# Designing a nanobody against a Fibrobacter SpoVG family protein

The target was a SpoVG family protein from Fibrobacter.

Target sequence: MMDGIPLSVSVKPVRTMGDVLGFATADVGGIVRLRSIRVRQTPTGRIYAEFPHVPGGRNGDYYHALDSRFAFRLDRACAAAYRQAIAEEAERKNYTEQP

Starting nanobody, numbered sequentially along its chain: QVKLQESGGGLVQPGESLTLSCAVSVRGLPVLLIGWYRQAPGKQREMVASIWIEGHENYLDSVKGRFTVSRDNTKNTVKLQMNSLKPEDTAIYYCNAIILVDGRFKRYWGQGTQVTVSS

All structures and binding effects described here were predicted, and none was measured.

## 1. Phe105 to Asn, Tyr108 to Phe

In the binder's CDR3, Phe105 lay against target Pro13, Arg15, Ile86 and Glu89, with a backbone hydrogen bond to Glu89, while Tyr108 had no lasting contact. The variant with Asn105 and Phe108 ranked far worse than the starting design, which remained the reference. No reliable complex emerged. Replacing the large ring at 105 with a small amide was the likelier cause.

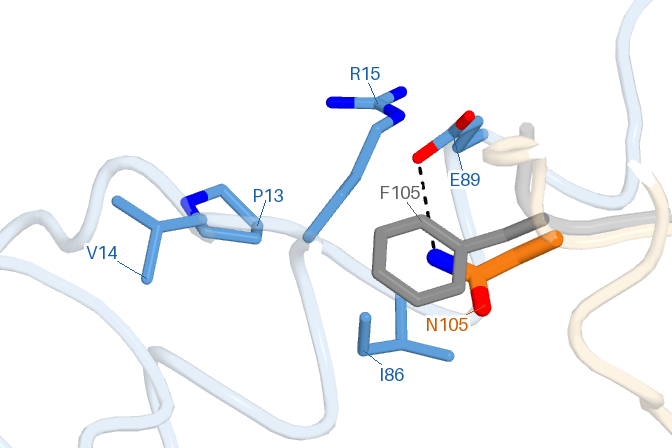
Phe105 to Asn, with the old side chain gray, the new one orange, and target Pro13, Arg15, Ile86 and Glu89 blue. Only one of the repeated predictions is pictured each time, with dashes for its possible hydrogen bonds; the discussion ignores those that don't recur across predictions.

## 2. Leu32 to Pro, Ile53 to Leu

Leu32 in CDR1 rested on target Ile86, whereas Ile53 in CDR2 had no consistent partner. Predicted affinity increased, and this variant became the reference. Pro32 kept the Ile86 contact and Leu53 grazed target Gln41, although binder Glu54 left target Gly45 and binder Ile98 left target Ala87. These contacts did not explain the gain; proline may have steadied CDR1, but neither mutation was tested alone.

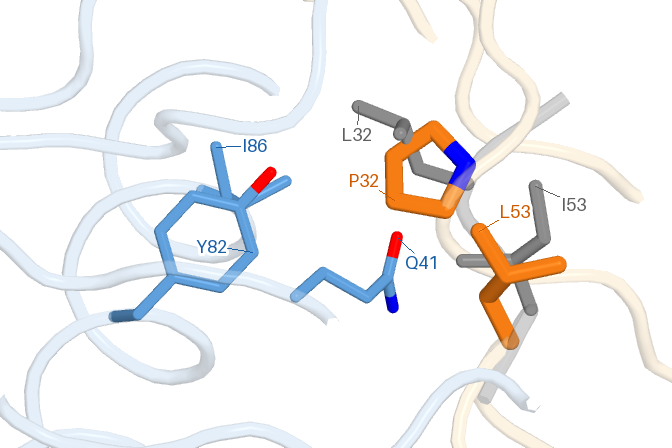
Leu32 to Pro and Ile53 to Leu, with target Gln41, Tyr82 and Ile86.

## 3. Leu53 to Phe, Arg107 to Glu

Binder Leu53 only brushed target Gln41, while Arg107 in CDR3 formed a salt bridge with target Glu91. This pair ranked far below the reference, and the binder could not be placed with confidence. Putting an acid opposite Glu91 probably turned attraction into repulsion, though the bulkier Phe53 may also have interfered.

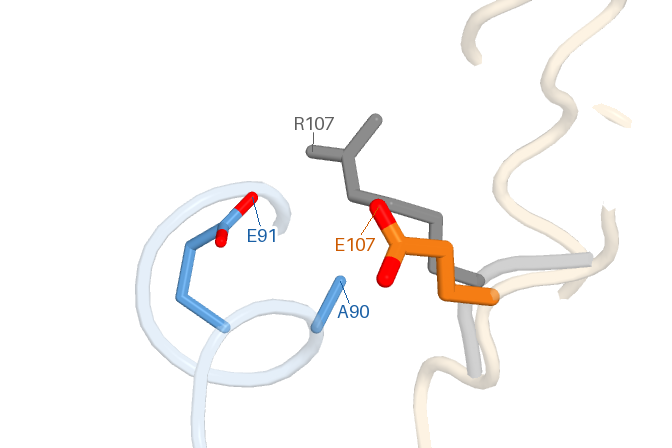
Arg107 to Glu, overlaid on the reference pose, with target Ala90 and Glu91.

## 4. Glu54 to Pro

Glu54 in CDR2 leaned on target Ile47 and made a salt bridge with target Arg83. With proline there, predicted affinity decreased sharply. No dependable binding mode remained, plausibly because proline removed the charge and restricted the loop's backbone.

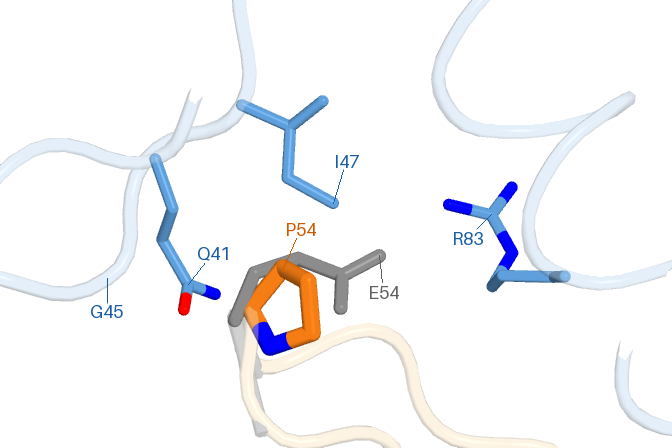
Glu54 to Pro, overlaid on the reference pose, with target Ile47 and Arg83.

## 5. Glu54 to Ser, Phe105 to Arg

These mutations replaced the binder's acid facing target Arg83 and its ring lying against target Pro13, Arg15, Ile86 and Glu89. The variant was predicted to bind far more weakly, and its placement was uncertain. Either change could have been responsible: serine cannot form a salt bridge, and arginine would bring positive charge toward Arg15.

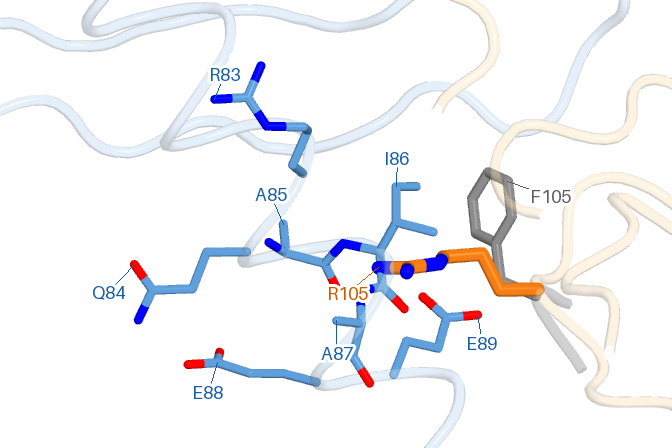
Phe105 to Arg, overlaid on the reference pose, with target Arg83, Ile86 and Glu89.

## 6. Gly28 to Pro, Arg104 to Glu

Gly28 in CDR1 lightly touched target Met17, and Arg104 in CDR3 sat near the similarly charged target Arg92. The variant ranked worse. Glu104 gained a salt bridge with target Lys93, but Pro28 made no persistent contact and the binder shifted. Proline may have distorted CDR1, or the new charge pair may have favored a poorer position.

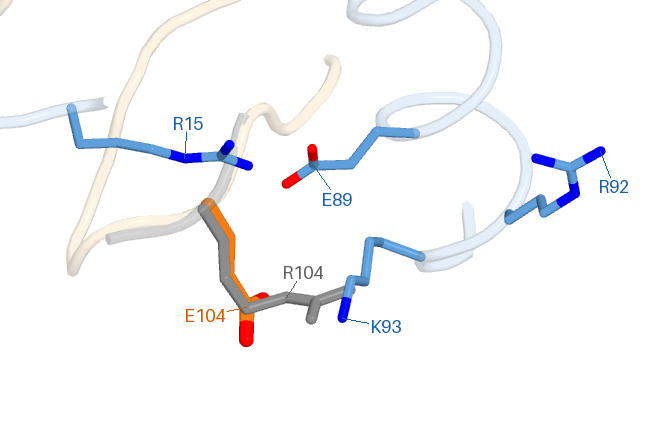
Arg104 to Glu, with target Arg15, Glu89, Arg92 and Lys93.

## 7. Leu100 to Phe

Leu100 in CDR3 rested against target Arg15. Predicted affinity decreased with phenylalanine. Yet the ring reached target Thr16 as well as Arg15, binder Gly103 gained a backbone hydrogen bond to Arg15, and binder Glu54 regained target Gly45. The added contacts left the decline unexplained.

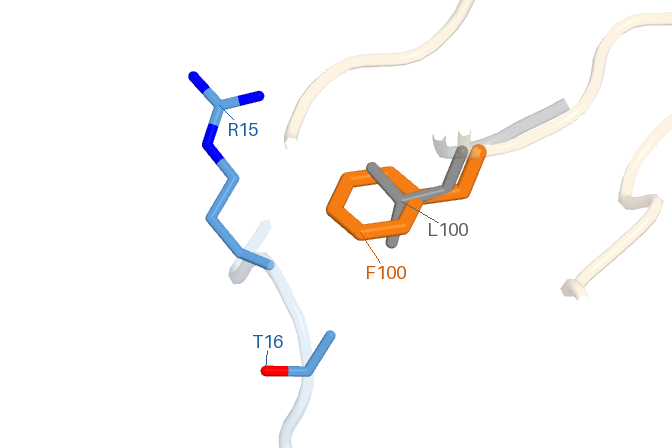
Leu100 to Phe, with target Arg15 and Thr16.

## 8. Phe105 to Trp

Binder Phe105, which spanned target Pro13, Arg15, Ile86 and Glu89, was exchanged for a larger aromatic residue. The ranking was essentially unchanged, so the reference kept phenylalanine. Trp105 retained Ile86 and Glu89, including the backbone hydrogen bond, but lost Pro13 and Arg15. Gains elsewhere may have compensated: binder Leu53 settled against target Gln41, and binder Gly103 formed a backbone hydrogen bond to Arg15.

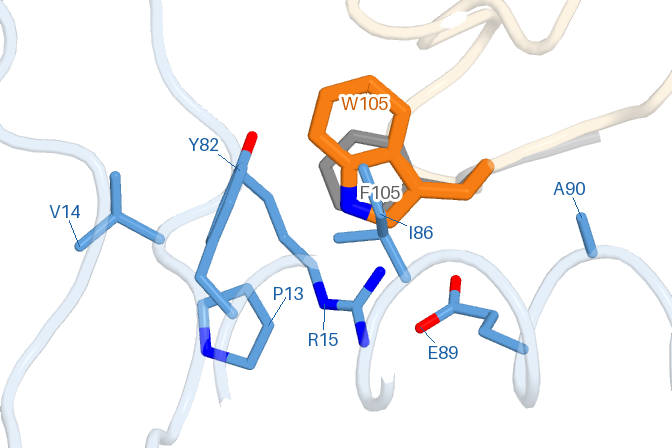
Phe105 to Trp, with target Pro13, Arg15, Ile86 and Glu89.

## 9. Pro32 to Asp, Gly103 to Thr

Pro32 in CDR1 contacted target Ile86, and Gly103 in CDR3 skimmed target Arg15 and Glu89. The resulting binder was predicted to bind more weakly. Asp32 still met Ile86 and Thr103 made a backbone hydrogen bond to Arg15, while binder Ile98 moved from Ile86 to target Ala87. Placing a carboxylate against hydrophobic Ile86 was a plausible cost, although it was not isolated.

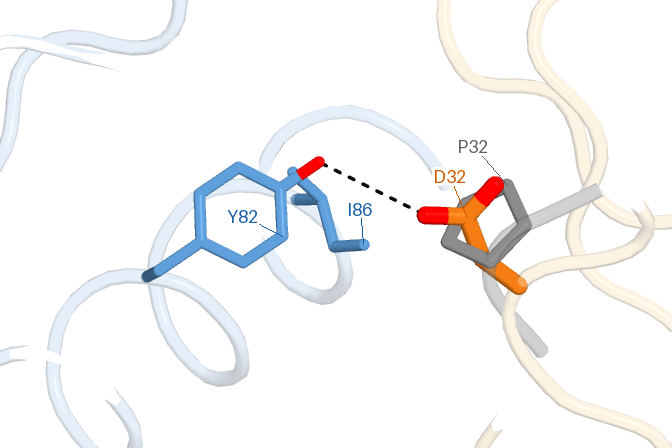
Pro32 to Asp, with target Tyr82 and Ile86.

## 10. Phe105 to Ile

Here the binder's ring against target Pro13, Arg15, Ile86 and Glu89 gave way to a branched aliphatic side chain. The variant ranked far worse and yielded no trustworthy complex. Since tryptophan had been tolerated, the site apparently needed a broad, flat surface as well as hydrophobicity.

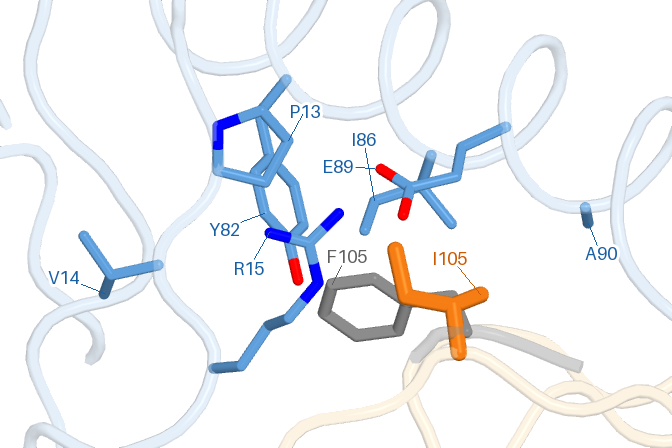
Phe105 to Ile, with target Pro13, Arg15, Ile86 and Glu89.

## 11. Phe105 to Gly

Glycine removed the binder side chain that linked the target's Pro13 and Arg15 to its helix at Ile86 and Glu89. Predicted affinity decreased steeply, leaving no well-defined pose. Glycine can still make backbone hydrogen bonds, so the loss pointed to the ring's packing, perhaps compounded by a looser CDR3.

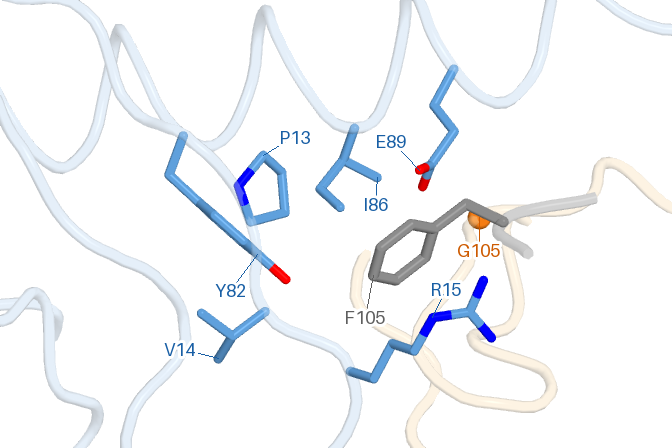
Phe105 to Gly, with target Pro13, Arg15, Ile86 and Glu89.

## 12. Glu54 to Asp

Binder Glu54, which touched target Ile47 and paired with target Arg83, was shortened by one methylene group. The variant was predicted to bind more tightly and became the reference. Asp54 preserved both interactions, while binder Trp52 gained contact with target Ala87 and binder Leu53 with Ile47. The shorter acid probably let CDR2 sit closer without sacrificing the charge that proline and serine had lacked.

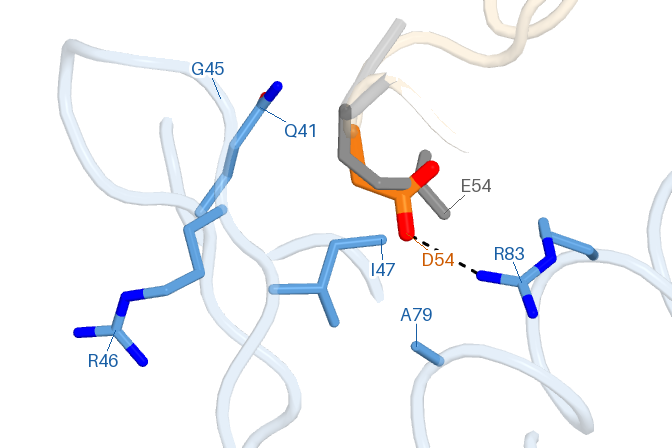
Glu54 to Asp, with target Gln41, Ile47 and Arg83.

## 13. Leu29 to Ile, Lys106 to Arg

Leu29 in CDR1 grazed target Met17, and Lys106 in CDR3 had no regular partner. Predicted affinity stayed about level, and neither mutation was kept. Ile29 still grazed Met17, and Arg106 only brushed target Asn94 and Glu97, consistent with conservative changes at the interface's edge.

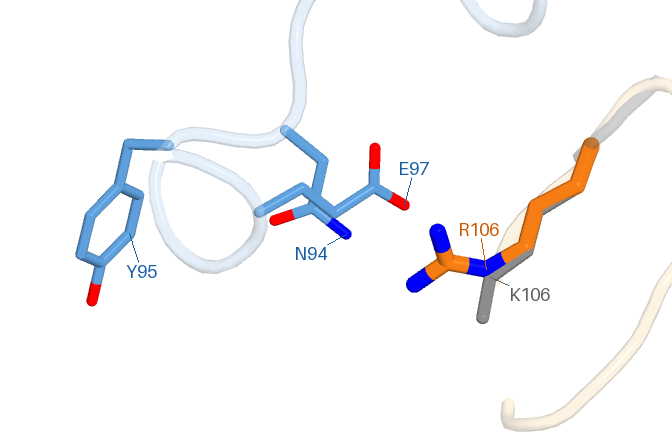
Lys106 to Arg, with target Asn94, Tyr95 and Glu97.

## 14. Gly28 to Leu, Ile98 to Gln

Binder Gly28 made glancing contact with target Met17, while Ile98 in CDR3 sat on target Ile86 and Ala90. The pair ranked far worse, with no convincing bound arrangement. Polar glutamine probably suited that hydrophobic helix face poorly. However, both variants that replaced Gly28 lost ground, so its flexibility may also have mattered.

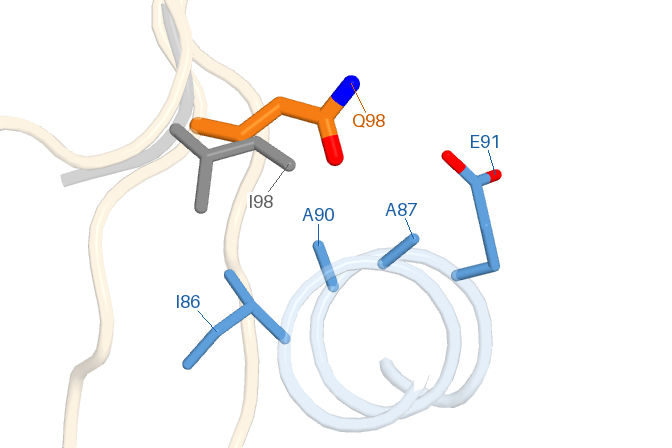
Ile98 to Gln, overlaid on the reference pose, with target Ile86 and Ala90.

## 15. Arg104 to Gly, Phe105 to His

Binder Arg104 now lightly touched target Arg15, Glu89 and Lys93, while Phe105 still covered target Pro13, Arg15, Ile86 and Glu89. Weaker binding was predicted for this variant.

Gly104 kept the light contacts. His105 lost Pro13 and Arg15 but held Ile86 and Glu89, adding a hydrogen bond to the latter. Binder Gly103 and Lys106 engaged Lys93, while CDR2 lost its contacts from Trp52 to target Ala87 and from Leu53 to target Ile47. Histidine's smaller, more polar ring may have been only a partial substitute, though Gly104 could have contributed.

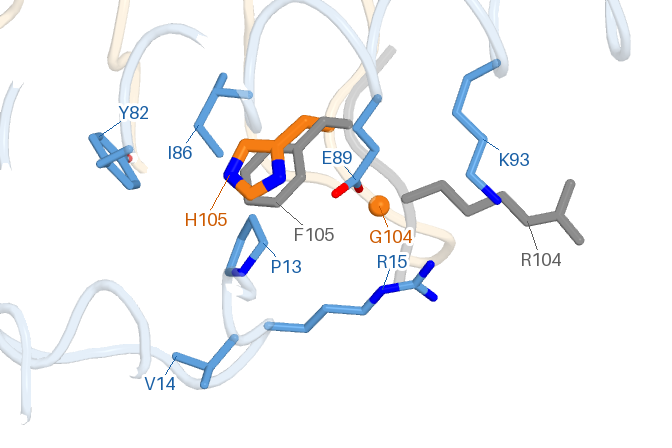
Phe105 to His and Arg104 to Gly, with target Arg15, Ile86, Glu89 and Lys93.

## 16. Trp52 to Asp, Arg104 to Leu

Trp52 in CDR2 lay across target Arg83, Ile86 and Ala87, whereas binder Arg104 merely skimmed target Arg15, Glu89 and Lys93. Predicted affinity decreased greatly, and the complex was poorly defined. Exchanging the broad indole for a small acid beside Ile86 seemed the likelier cause.

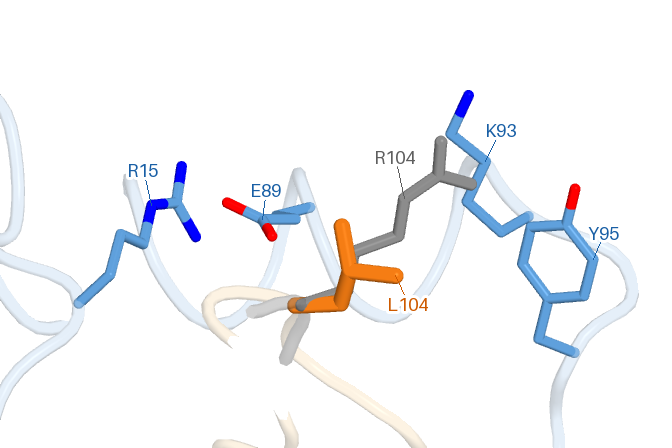
Arg104 to Leu, overlaid on the reference pose, with target Arg15, Glu89 and Lys93.

## 17. Pro30 to Ile, Ile34 to Met

In CDR1, Pro30 rested on target Met17, and Ile34 had no stable target contact. This variant ranked better and became the reference. Ile30 reached target Thr16 as well as Met17, while Met34 still lacked a partner. Binder Leu53 traded target Ile47 for Tyr82. Wider packing on the target loop may have helped, but an indirect effect of Met34 could not be excluded.

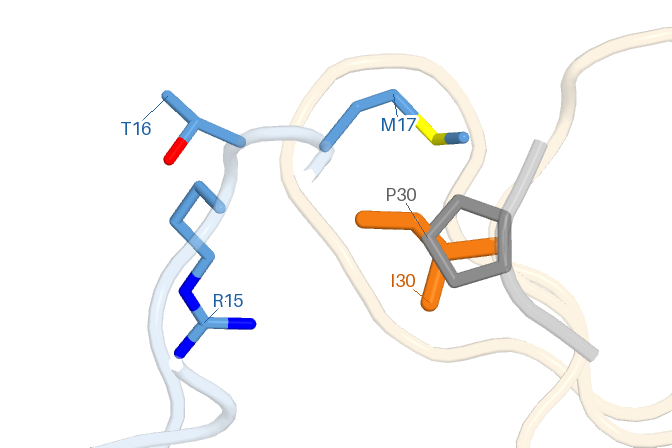
Pro30 to Ile, with target Arg15, Thr16 and Met17.

## 18. Leu53 to Tyr, Phe105 to Arg

Binder Leu53 now nestled against target Leu21 and Tyr82, with a backbone hydrogen bond to target Gln41. Binder Phe105 retained target Pro13, Arg15, Ile86 and Glu89. With both replaced, the variant ranked far worse and had no reliable placement. Losing the ring at 105 could have sufficed, although Tyr53 may also have crowded its site.

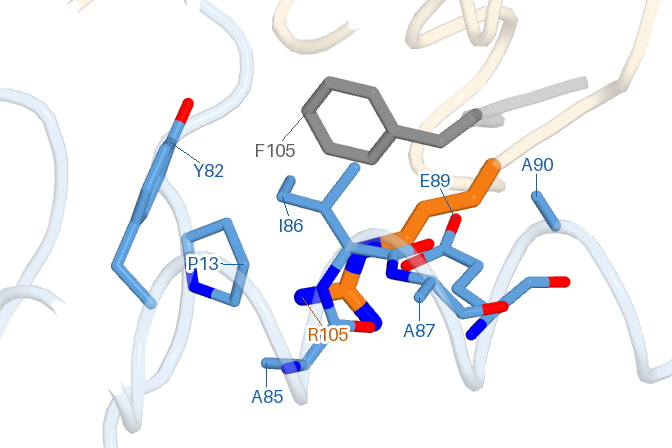
Phe105 to Arg, overlaid on the reference pose, with target Pro13, Ile86 and Glu89.

## 19. Trp52 to Asp, His56 to Gln

Both CDR2 residues lay against target Arg83, and Trp52 also covered target Ile86. The variant was predicted to bind much more weakly, and no clear binding mode was found. This second large loss involving Asp52 suggested that the indole mattered, although that mutation was never tested alone.

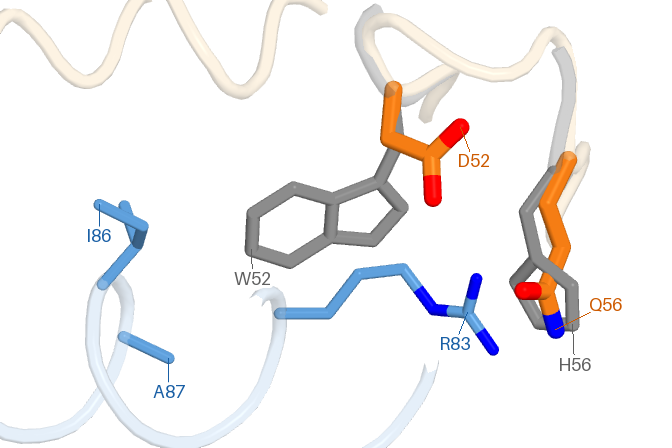
Trp52 to Asp and His56 to Gln, overlaid on the reference pose, with target Arg83, Ile86 and Ala87.

## The final design and what the predictions favored

Variant 17 was the best overall and ranked far better than the start. It carried Pro30 to Ile, Leu32 to Pro, Ile34 to Met, Ile53 to Leu and Glu54 to Asp, and its interface was predicted with confidence.

Final sequence: QVKLQESGGGLVQPGESLTLSCAVSVRGLIVPLMGWYRQAPGKQREMVASIWLDGHENYLDSVKGRFTVSRDNTKNTVKLQMNSLKPEDTAIYYCNAIILVDGRFKRYWGQGTQVTVSS

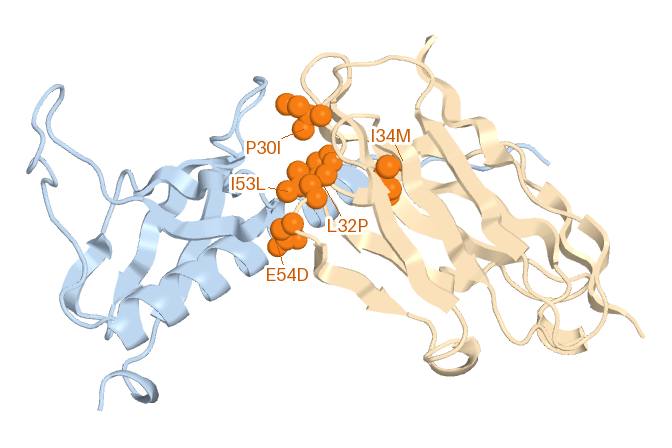
The final complex, with the target pale blue, the binder pale orange and side chains differing from the start as orange spheres.

The predictions favored a binder that covered the target helix around Ile86 with nonpolar surface, supplied by Pro32, Trp52, Ile98 and Phe105. The clearest preference was for a large aromatic residue at binder position 105, where phenylalanine and tryptophan ranked alike.

Complementary charges flanked this patch. At binder position 54, facing target Arg83, aspartate ranked above glutamate. Binder His56 also lay against Arg83 and binder Arg107 paired with target Glu91, although both were changed only alongside other mutations. Paired mutations likewise supported aliphatic side chains at binder position 30, against target Thr16 and Met17, and at 53, against target Leu21 and Tyr82. Beside target Arg15, binder position 100 favored leucine over phenylalanine.

The predictions argued against nonaromatic residues at binder position 105 and proline at 54. Less directly, they disfavored acids at 32, 52 or 107, glutamine at 98, aromatic rings at 53 and replacing Gly28. An added salt bridge or hydrogen bond did not by itself ensure tighter predicted binding.